# Fitting a minibinder to a Parcubacteria nuclease-like protein

How do you cover a greasy surface while satisfying the charges around it? That is the chemical problem at this site, where phenylalanine, leucine and isoleucine lie close to acidic and basic side chains. Our target is a Phage-Barnase-EndoU-ColicinE5/D-RelE like nuclease 2 domain-containing protein from the Parcubacteria group, and our binder is a helical protein of 66 residues.

Here is the target: MQTDEKLLIEPYEDEQGNSPFGDFLLTLPDKDIDFIAKKLINFQEYRISQLKNRSDFLDVIEGTDIELFELKFKRSPQYRAVCIVRGNKIIILEMFKGSGSNGRVLKYIGKARERADDWDKRFQR

And here is the starting binder: MSEKEKRKKKLRKYLKLLQELVGDLGEEFQKRVKNGELTEYQIKNREASFNRNAKRIKAIKEKIAA

Predicted structure:
Amino acid sequence: MQTDEKLLIEPYEDEQGNSPFGDFLLTLPDKDIDFIAKKLINFQEYRISQLKNRSDFLDVIEGTDIELFELKFKRSPQYRAVCIVRGNKIIILEMFKGSGSNGRVLKYIGKARERADDWDKRFQR
Amino acid sequence: MSEKEKRKKKLRKYLKLLQELVGDLGEEFQKRVKNGELTEYQIKNREASFNRNAKRIKAIKEKIAA
Repeated sequence: MQTDEKLLIEPYEDEQGNSPFGDFLLTLPDKDIDFIAKKLINFQEYRISQLKNRSDFLDVIEGTDIELFELKFKRSPQYRAVCIVRGNKIIILEMFKGSGSNGRVLKYIGKARERADDWDKRFQR
Repeated sequence: MSEKEKRKKKLRKYLKLLQELVGDLGEEFQKRVKNGELTEYQIKNREASFNRNAKRIKAIKEKIAA
């Protein structure tokens, strides 16, 4: 496991090439797409160890049987992404807009869990 | 602007993001491979990531062209 490599952020895609992240982006106003894109590029300036120490950017989602993270995009309305961390990579499993209420996070955790398993089966190991 | 043109504009924004996420990371990677700074596992893992991104970029370019 190499935590000192430059960070690589990539979207999850299913076997058919569908990307929940990409699909979400295409629904947004152009200004919000630009904002999210700039934030993602800025996140790649960090190493994964640095981001894990910045809970305002990357935070562990508690209560899951696998380690899921929330990537935060400090803007109103707030954009949030559920992701996994594998080595120097952040894999964006799902993205949504909403408050930080636990009920909304729960809605996305089940799907994100399934996508994490799918990604691991196909690409890890 | 037609709905088709609006969709293509957003696809171009997504394509630009995918290209920027890969950006100069490939150049850094090749330099580290040349310098012997990466294990065989790290090389294989990075190549897999770049190959996935390349396929994704190609798919988006095809959607824009259609």

Every structure and binding effect here comes from a model, so please take none as an experimental result. We compare each candidate with the incumbent, the best design so far, beginning with the starting binder.

## p.Arg32Leu and p.Arg56Phe

Introducing p.Arg32Leu and p.Arg56Phe sharply lowers predicted affinity, leaving no reliable complex. Arg32, in the binder's first helix, only grazes target Gln2 and Glu5. Arg56, in the second, forms a salt bridge with target Glu13 and a hydrogen bond to the Pro11 backbone. Phenylalanine can do neither, though we cannot separate the two changes.

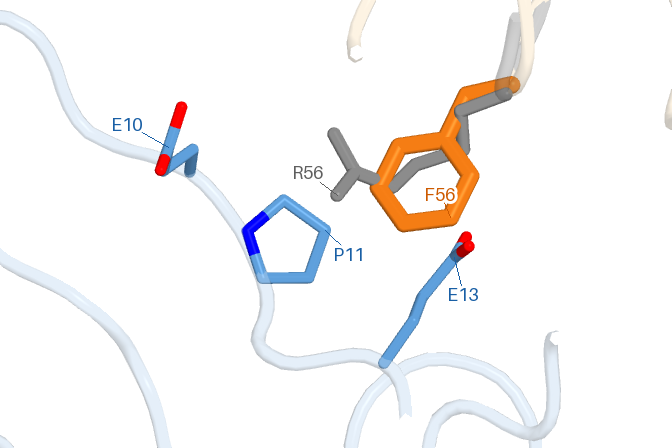
Here is p.Arg56Phe, overlaid on the earlier pose near target Glu10, Pro11 and Glu13, with the old side chain gray, the new one orange and target residues blue. In every panel, a dashed line is a polar contact in that particular model; the text follows the consensus of the predictions, so the two can differ.

## p.Arg56Lys

The p.Arg56Lys variant gives a large predicted affinity loss, with no dependable pose. Lysine keeps the positive charge, so charge alone seems insufficient. Arginine's broad guanidinium group may be what lets it engage target Glu13 and the Pro11 backbone together.

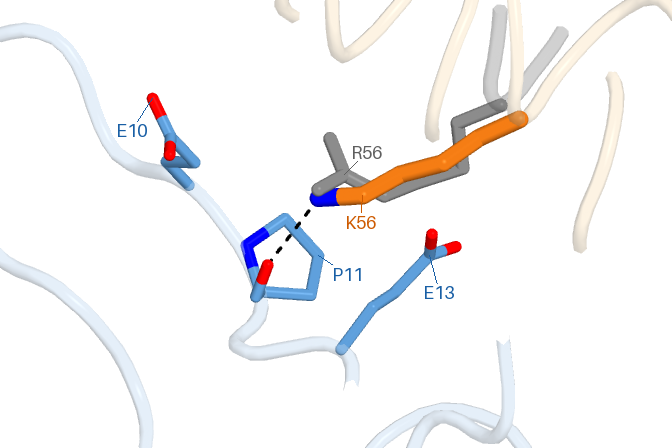
We see p.Arg56Lys beside target Glu10, Pro11 and Glu13.

## p.Glu28Met

If we introduce p.Glu28Met, we see far looser predicted binding, and the model cannot place the binder with confidence. Glu28, in the first helix, has no consistent target contact in the incumbent, so the contacts leave this result unexplained.

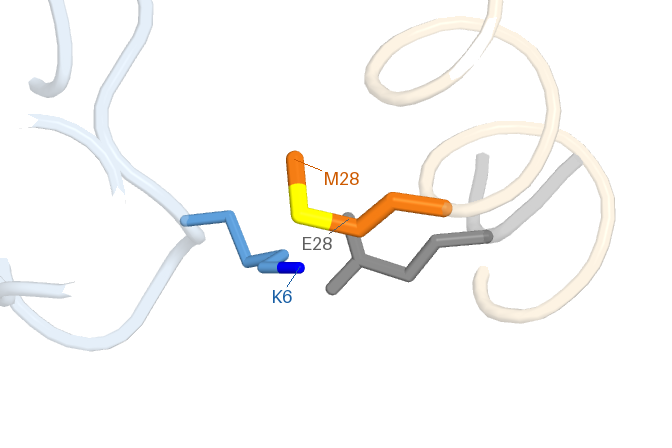
This is p.Glu28Met, overlaid on the earlier pose near target Lys6.

## p.Tyr14Lys and p.Leu21Glu

Introducing p.Tyr14Lys and p.Leu21Glu greatly lowers predicted affinity, and no convincing pose emerges. Both sit in the first helix, Tyr14 against target Phe21, Gly22 and Leu25, and Leu21 against target Leu40, Ile41 and Gln44. Burying a charge at either place probably costs too much lost hydration.

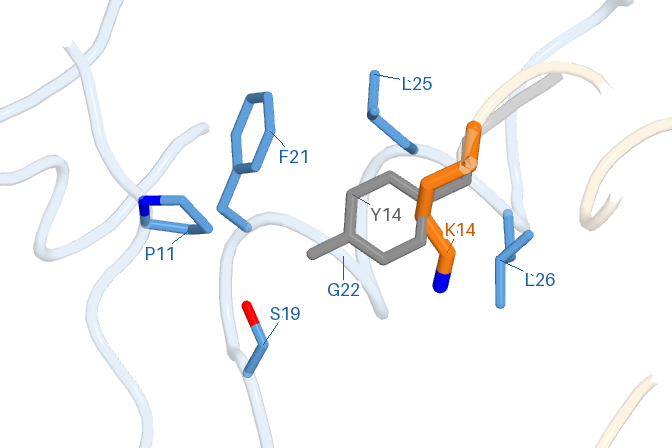
The overlay puts p.Tyr14Lys on the earlier pose, by target Phe21, Gly22, Leu25 and Leu26.

## p.Gln42Arg

For p.Gln42Arg, the prediction is a large affinity loss and an uncertain placement. Gln42, in the second helix, rests against target Gln2. Arginine is longer and charged, but that modest contact does not tell us why the effect is so great.

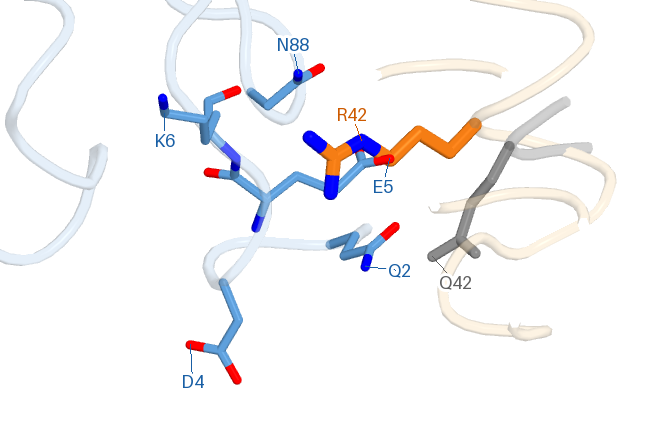
Target Gln2, Glu5 and Lys6 accompany p.Gln42Arg, overlaid on the earlier pose.

## p.Arg46Asn

If we introduce p.Arg46Asn, we see tighter predicted binding. This second-helix position trades a salt bridge with target Glu5 for a hydrogen bond to the same residue, while binder Glu28 gains a salt bridge with target Lys6. Perhaps the shorter, neutral side chain lets this region settle more comfortably. The candidate becomes the incumbent, and Asn46 carries forward.

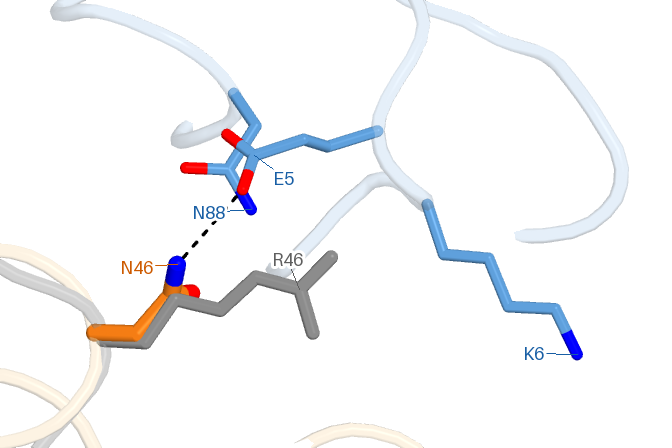
We see p.Arg46Asn with target Glu5, Lys6 and Asn88.

## p.Leu11Ala and p.Gln42Phe

Introducing p.Leu11Ala and p.Gln42Phe lowers predicted affinity. Binder Leu11 lies against target Leu26, which alanine hardly reaches, and Phe42 only skims target Glu5 and Lys6. Binder Asp24 takes over the Lys6 salt bridge from Glu28, and hydrogen bonds appear, but binder Leu21 and Leu25 lose contacts. Poorer hydrophobic packing may outweigh the polar gains.

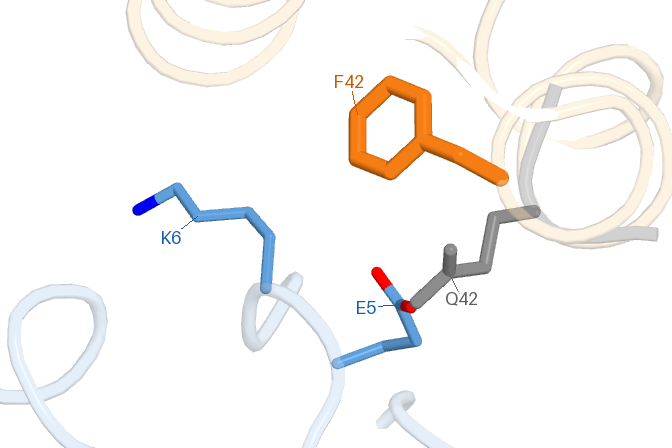
Here is p.Gln42Phe near target Glu5 and Lys6, with the old binder overlaid on the new pose.

## p.Glu28Asp

The p.Glu28Asp variant comes out at about parity in predicted affinity. The shorter acid still touches target Lys6 but gives up the salt bridge, which binder Asp24 now makes, plausibly in compensation. The incumbent stays.

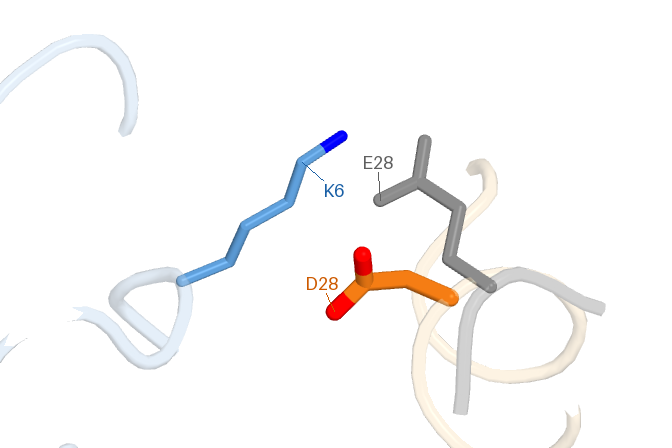
This view shows p.Glu28Asp and target Lys6.

## p.Leu18Tyr

If we introduce p.Leu18Tyr, we see much looser predicted binding. Both side chains meet target Pro11 from the first helix. Binder Lys10 gains a hydrogen bond to the target Leu26 backbone, but binder Leu21 loses target Ile9. The bulkier ring may disturb neighboring packing, although these small differences hardly explain so large a loss.

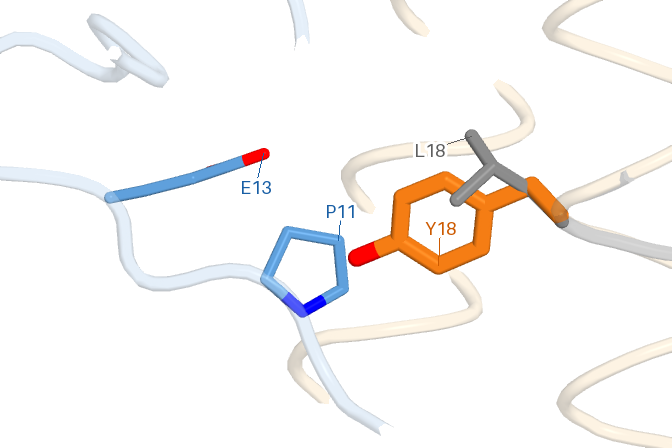
We see p.Leu18Tyr next to target Pro11 and Glu13.

## p.Lys9Glu and p.Leu38Ile

Introducing p.Lys9Glu and p.Leu38Ile steeply lowers predicted affinity, with no trustworthy complex. Lys9, in the first helix, pairs with target Asp30, while Leu38, in the binder's loop, just brushes target Glu5. Putting an acid opposite an acid is the natural suspect, but the loop change may contribute.

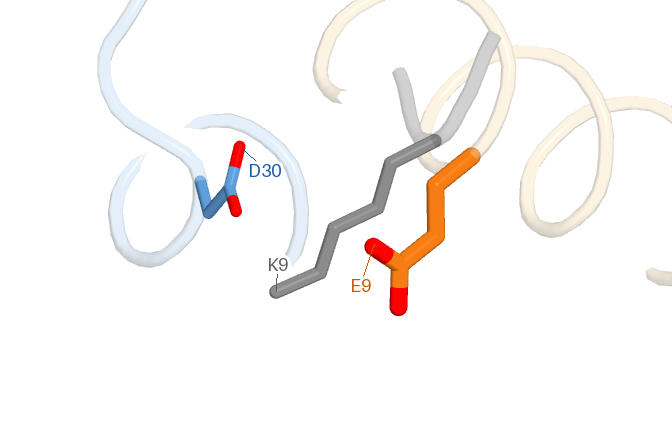
This is p.Lys9Glu, overlaid on the earlier pose near target Asp30.

## p.Glu28Tyr and p.Arg56His

The variant with p.Glu28Tyr and p.Arg56His shows a large predicted affinity loss. Tyr28 still touches target Lys6, and His56 hydrogen-bonds to target Glu13, but both salt bridges are gone. These largely neutral replacements seem to preserve contact while sacrificing electrostatic attraction.

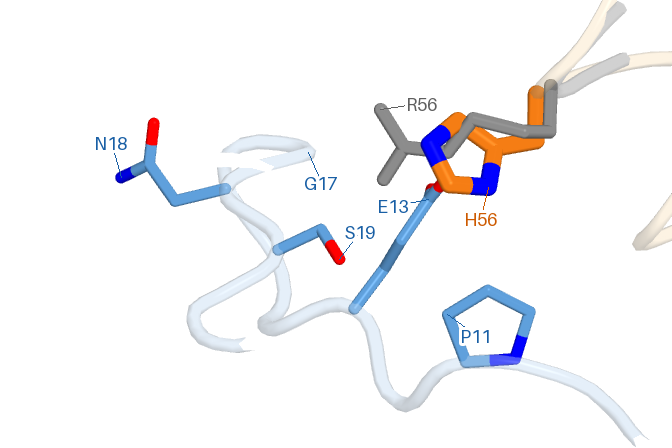
Target Pro11, Glu13 and Gly17 appear with p.Arg56His.

## p.Lys9Ile

If we introduce p.Lys9Ile, we see roughly steady predicted binding. The salt bridge with target Asp30 disappears, and isoleucine makes only glancing contact. That bridge therefore looks dispensable, though removing a charge is gentler than reversing it. We keep the incumbent.

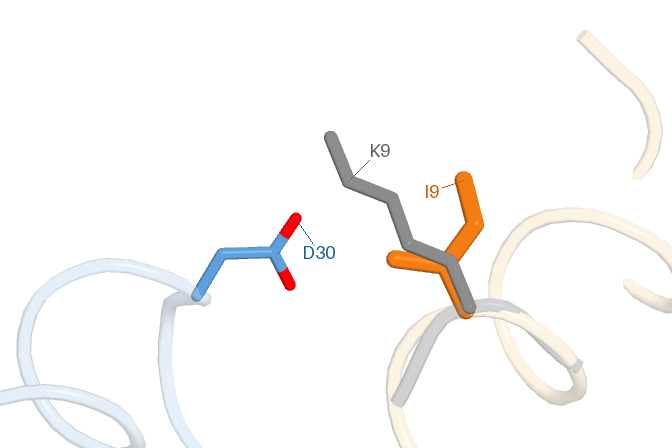
Here is p.Lys9Ile beside target Asp30.

## p.Asn53Arg and p.Ile60Leu

Introducing p.Asn53Arg and p.Ile60Leu raises predicted affinity. Both lie in the second helix. Asn53 scarcely reaches target Leu8 and Glu10, whereas Arg53 forms salt bridges with target Glu10 and Glu13 and a hydrogen bond to the Pro11 backbone. Position 60 has no lasting target contact before or after. Arginine's fit to this acidic patch is the likelier explanation, but no candidate isolates it.

The pose also shifts. Binder Tyr14 gains target Leu26, and binder Leu21 replaces Leu18 against target Pro11, while binder Lys10 and Leu17 give up some packing. Both changes join Asn46 in the new incumbent.

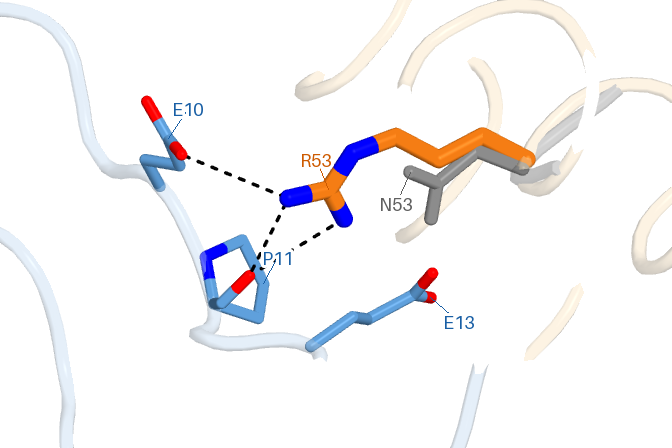
We see p.Asn53Arg with target Glu10, Pro11 and Glu13, the old binder overlaid on the new pose.

## p.Leu21Arg

For p.Leu21Arg, we get a large predicted affinity loss and no reliable pose. Binder Leu21 now nestles against target Ile9 and Pro11, which offer a charge little compensation for leaving water. Together with the earlier glutamate candidate, this suggests that the position needs a nonpolar side chain.

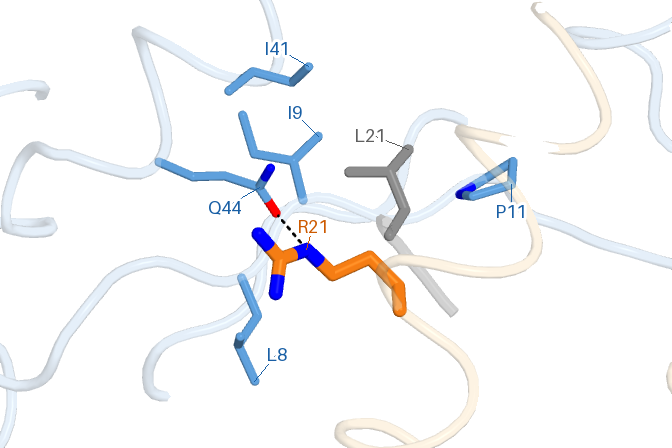
This view shows p.Leu21Arg among target Leu8, Ile9, Pro11 and Ile41.

## p.Tyr14Asn and p.Arg56Asn

If we introduce p.Tyr14Asn and p.Arg56Asn, we see far looser predicted binding, without a settled placement. Binder Tyr14 covers target Phe21, Gly22, Leu25 and Leu26, while binder Arg56 pairs with target Glu13 and hydrogen-bonds to the Gly17 backbone. Asparagine lacks the surface for the first job and the charge for the second, so either could be responsible.

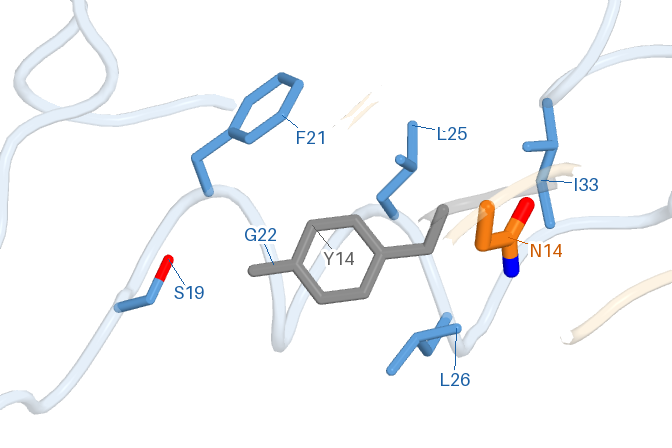
The overlay puts p.Tyr14Asn on the earlier pose, by target Phe21, Gly22, Leu25 and Leu26.

## p.Asn45Val

Introducing p.Asn45Val keeps predicted affinity about level. Valine preserves this second-helix position's contact with target Arg122 and Phe123 but cannot make the hydrogen bond to the Arg122 backbone. Binder Gln42 also loses its bond to the Phe123 backbone. Packing may matter more here than those bonds, and the incumbent stays.

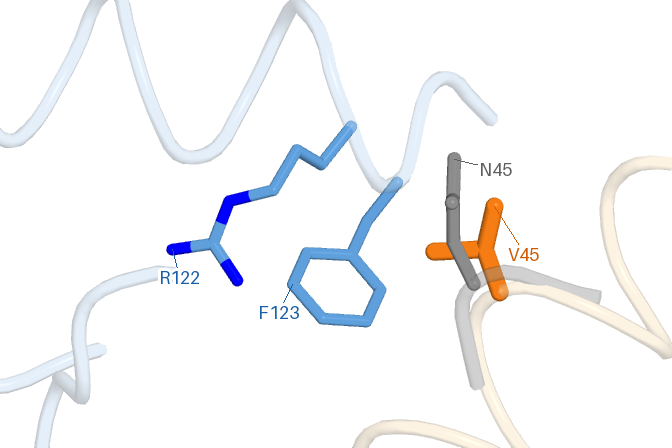
Here is p.Asn45Val with target Arg122 and Phe123.

## p.Leu11Met and p.Arg52His

The variant with p.Leu11Met and p.Arg52His gives a large predicted affinity loss. Met11 retains contact with target Leu26. In the second helix, Arg52 hydrogen-bonds to the target Glu15 backbone, despite the like charge of target Arg122 nearby, whereas His52 leans on target Glu13 and Phe123. The pose shifts, and binder Tyr14 and Leu21 lose target Leu26 and Pro11 respectively. The contacts gained elsewhere apparently do not make up for this.

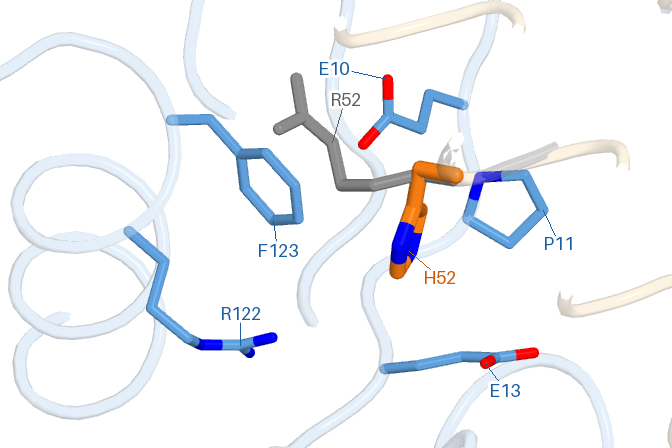
We see p.Arg52His near target Glu13, Arg122 and Phe123, with the old binder overlaid on the new pose.

## p.Tyr14Gln and p.Leu25Val

If we introduce p.Tyr14Gln and p.Leu25Val, we see much looser predicted binding and no credible complex. Glutamine removes the ring that covers target Phe21 and its neighbors, and valine shortens a first-helix side chain that reaches target Leu8 and Glu10. Both plausibly leave nonpolar surface poorly covered.

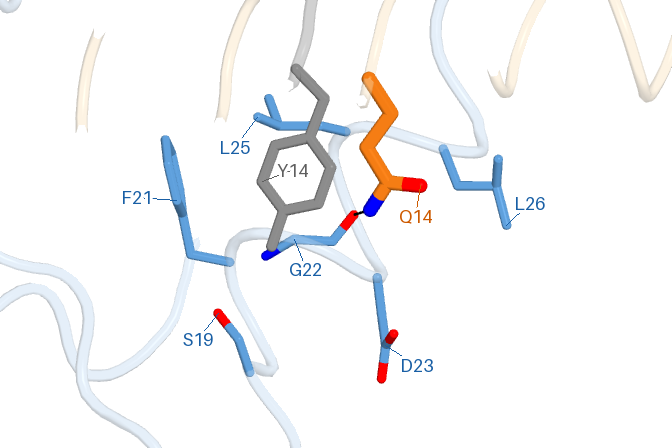
This is p.Tyr14Gln, overlaid on the earlier pose near target Phe21, Gly22, Leu25 and Leu26.

## What this target asks of a binder

The best design carries p.Arg46Asn, p.Asn53Arg and p.Ile60Leu. Its modelled interface is confident, and its predicted binding is far better than at the start.

Here is its sequence: MSEKEKRKKKLRKYLKLLQELVGDLGEEFQKRVKNGELTEYQIKNNEASFNRRAKRIKALKEKIAA

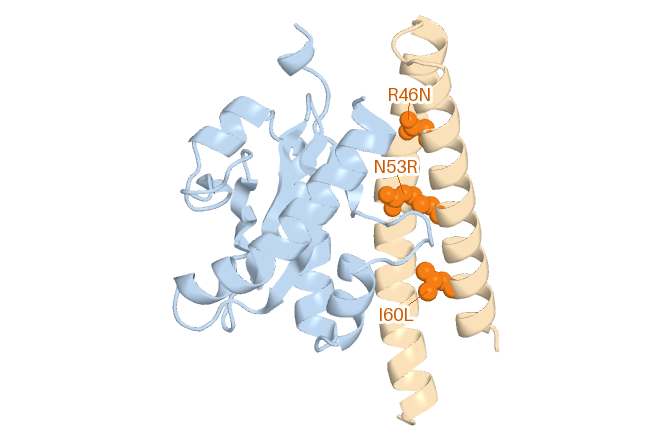
The whole complex shows the target in pale blue, the binder in pale orange and the changed side chains as orange spheres.

On the binder's first helix, the predictions favor a hydrophobic face. Tyr14 covers the target patch from Phe21 to Leu26, Leu11 meets target Leu26, Leu17 meets target Phe21, Ala37 and Ile41, and Leu21 meets target Ile9 and Pro11. The case for an aromatic ring at 14 is consistent but indirect, since every replacement comes with another change.

On the second helix, they favor arginine at 53 and 56, facing the target's acidic patch at Glu10 and Glu13, with even lysine a poor substitute at 56. Arg52 looks worth keeping, and asparagine is preferred to arginine at 46, where it ends up against target Phe123.

At the edges, the predictions tolerate isoleucine at binder position 9, valine at 45 and either acid at 28, each tested in an incumbent of its time. They argue against charge at 21, tyrosine at 18, methionine at 28, arginine at 42 and, less certainly, an acid facing target Asp30. What they favor overall is a well-covered greasy patch, with arginines reaching the acids beside it.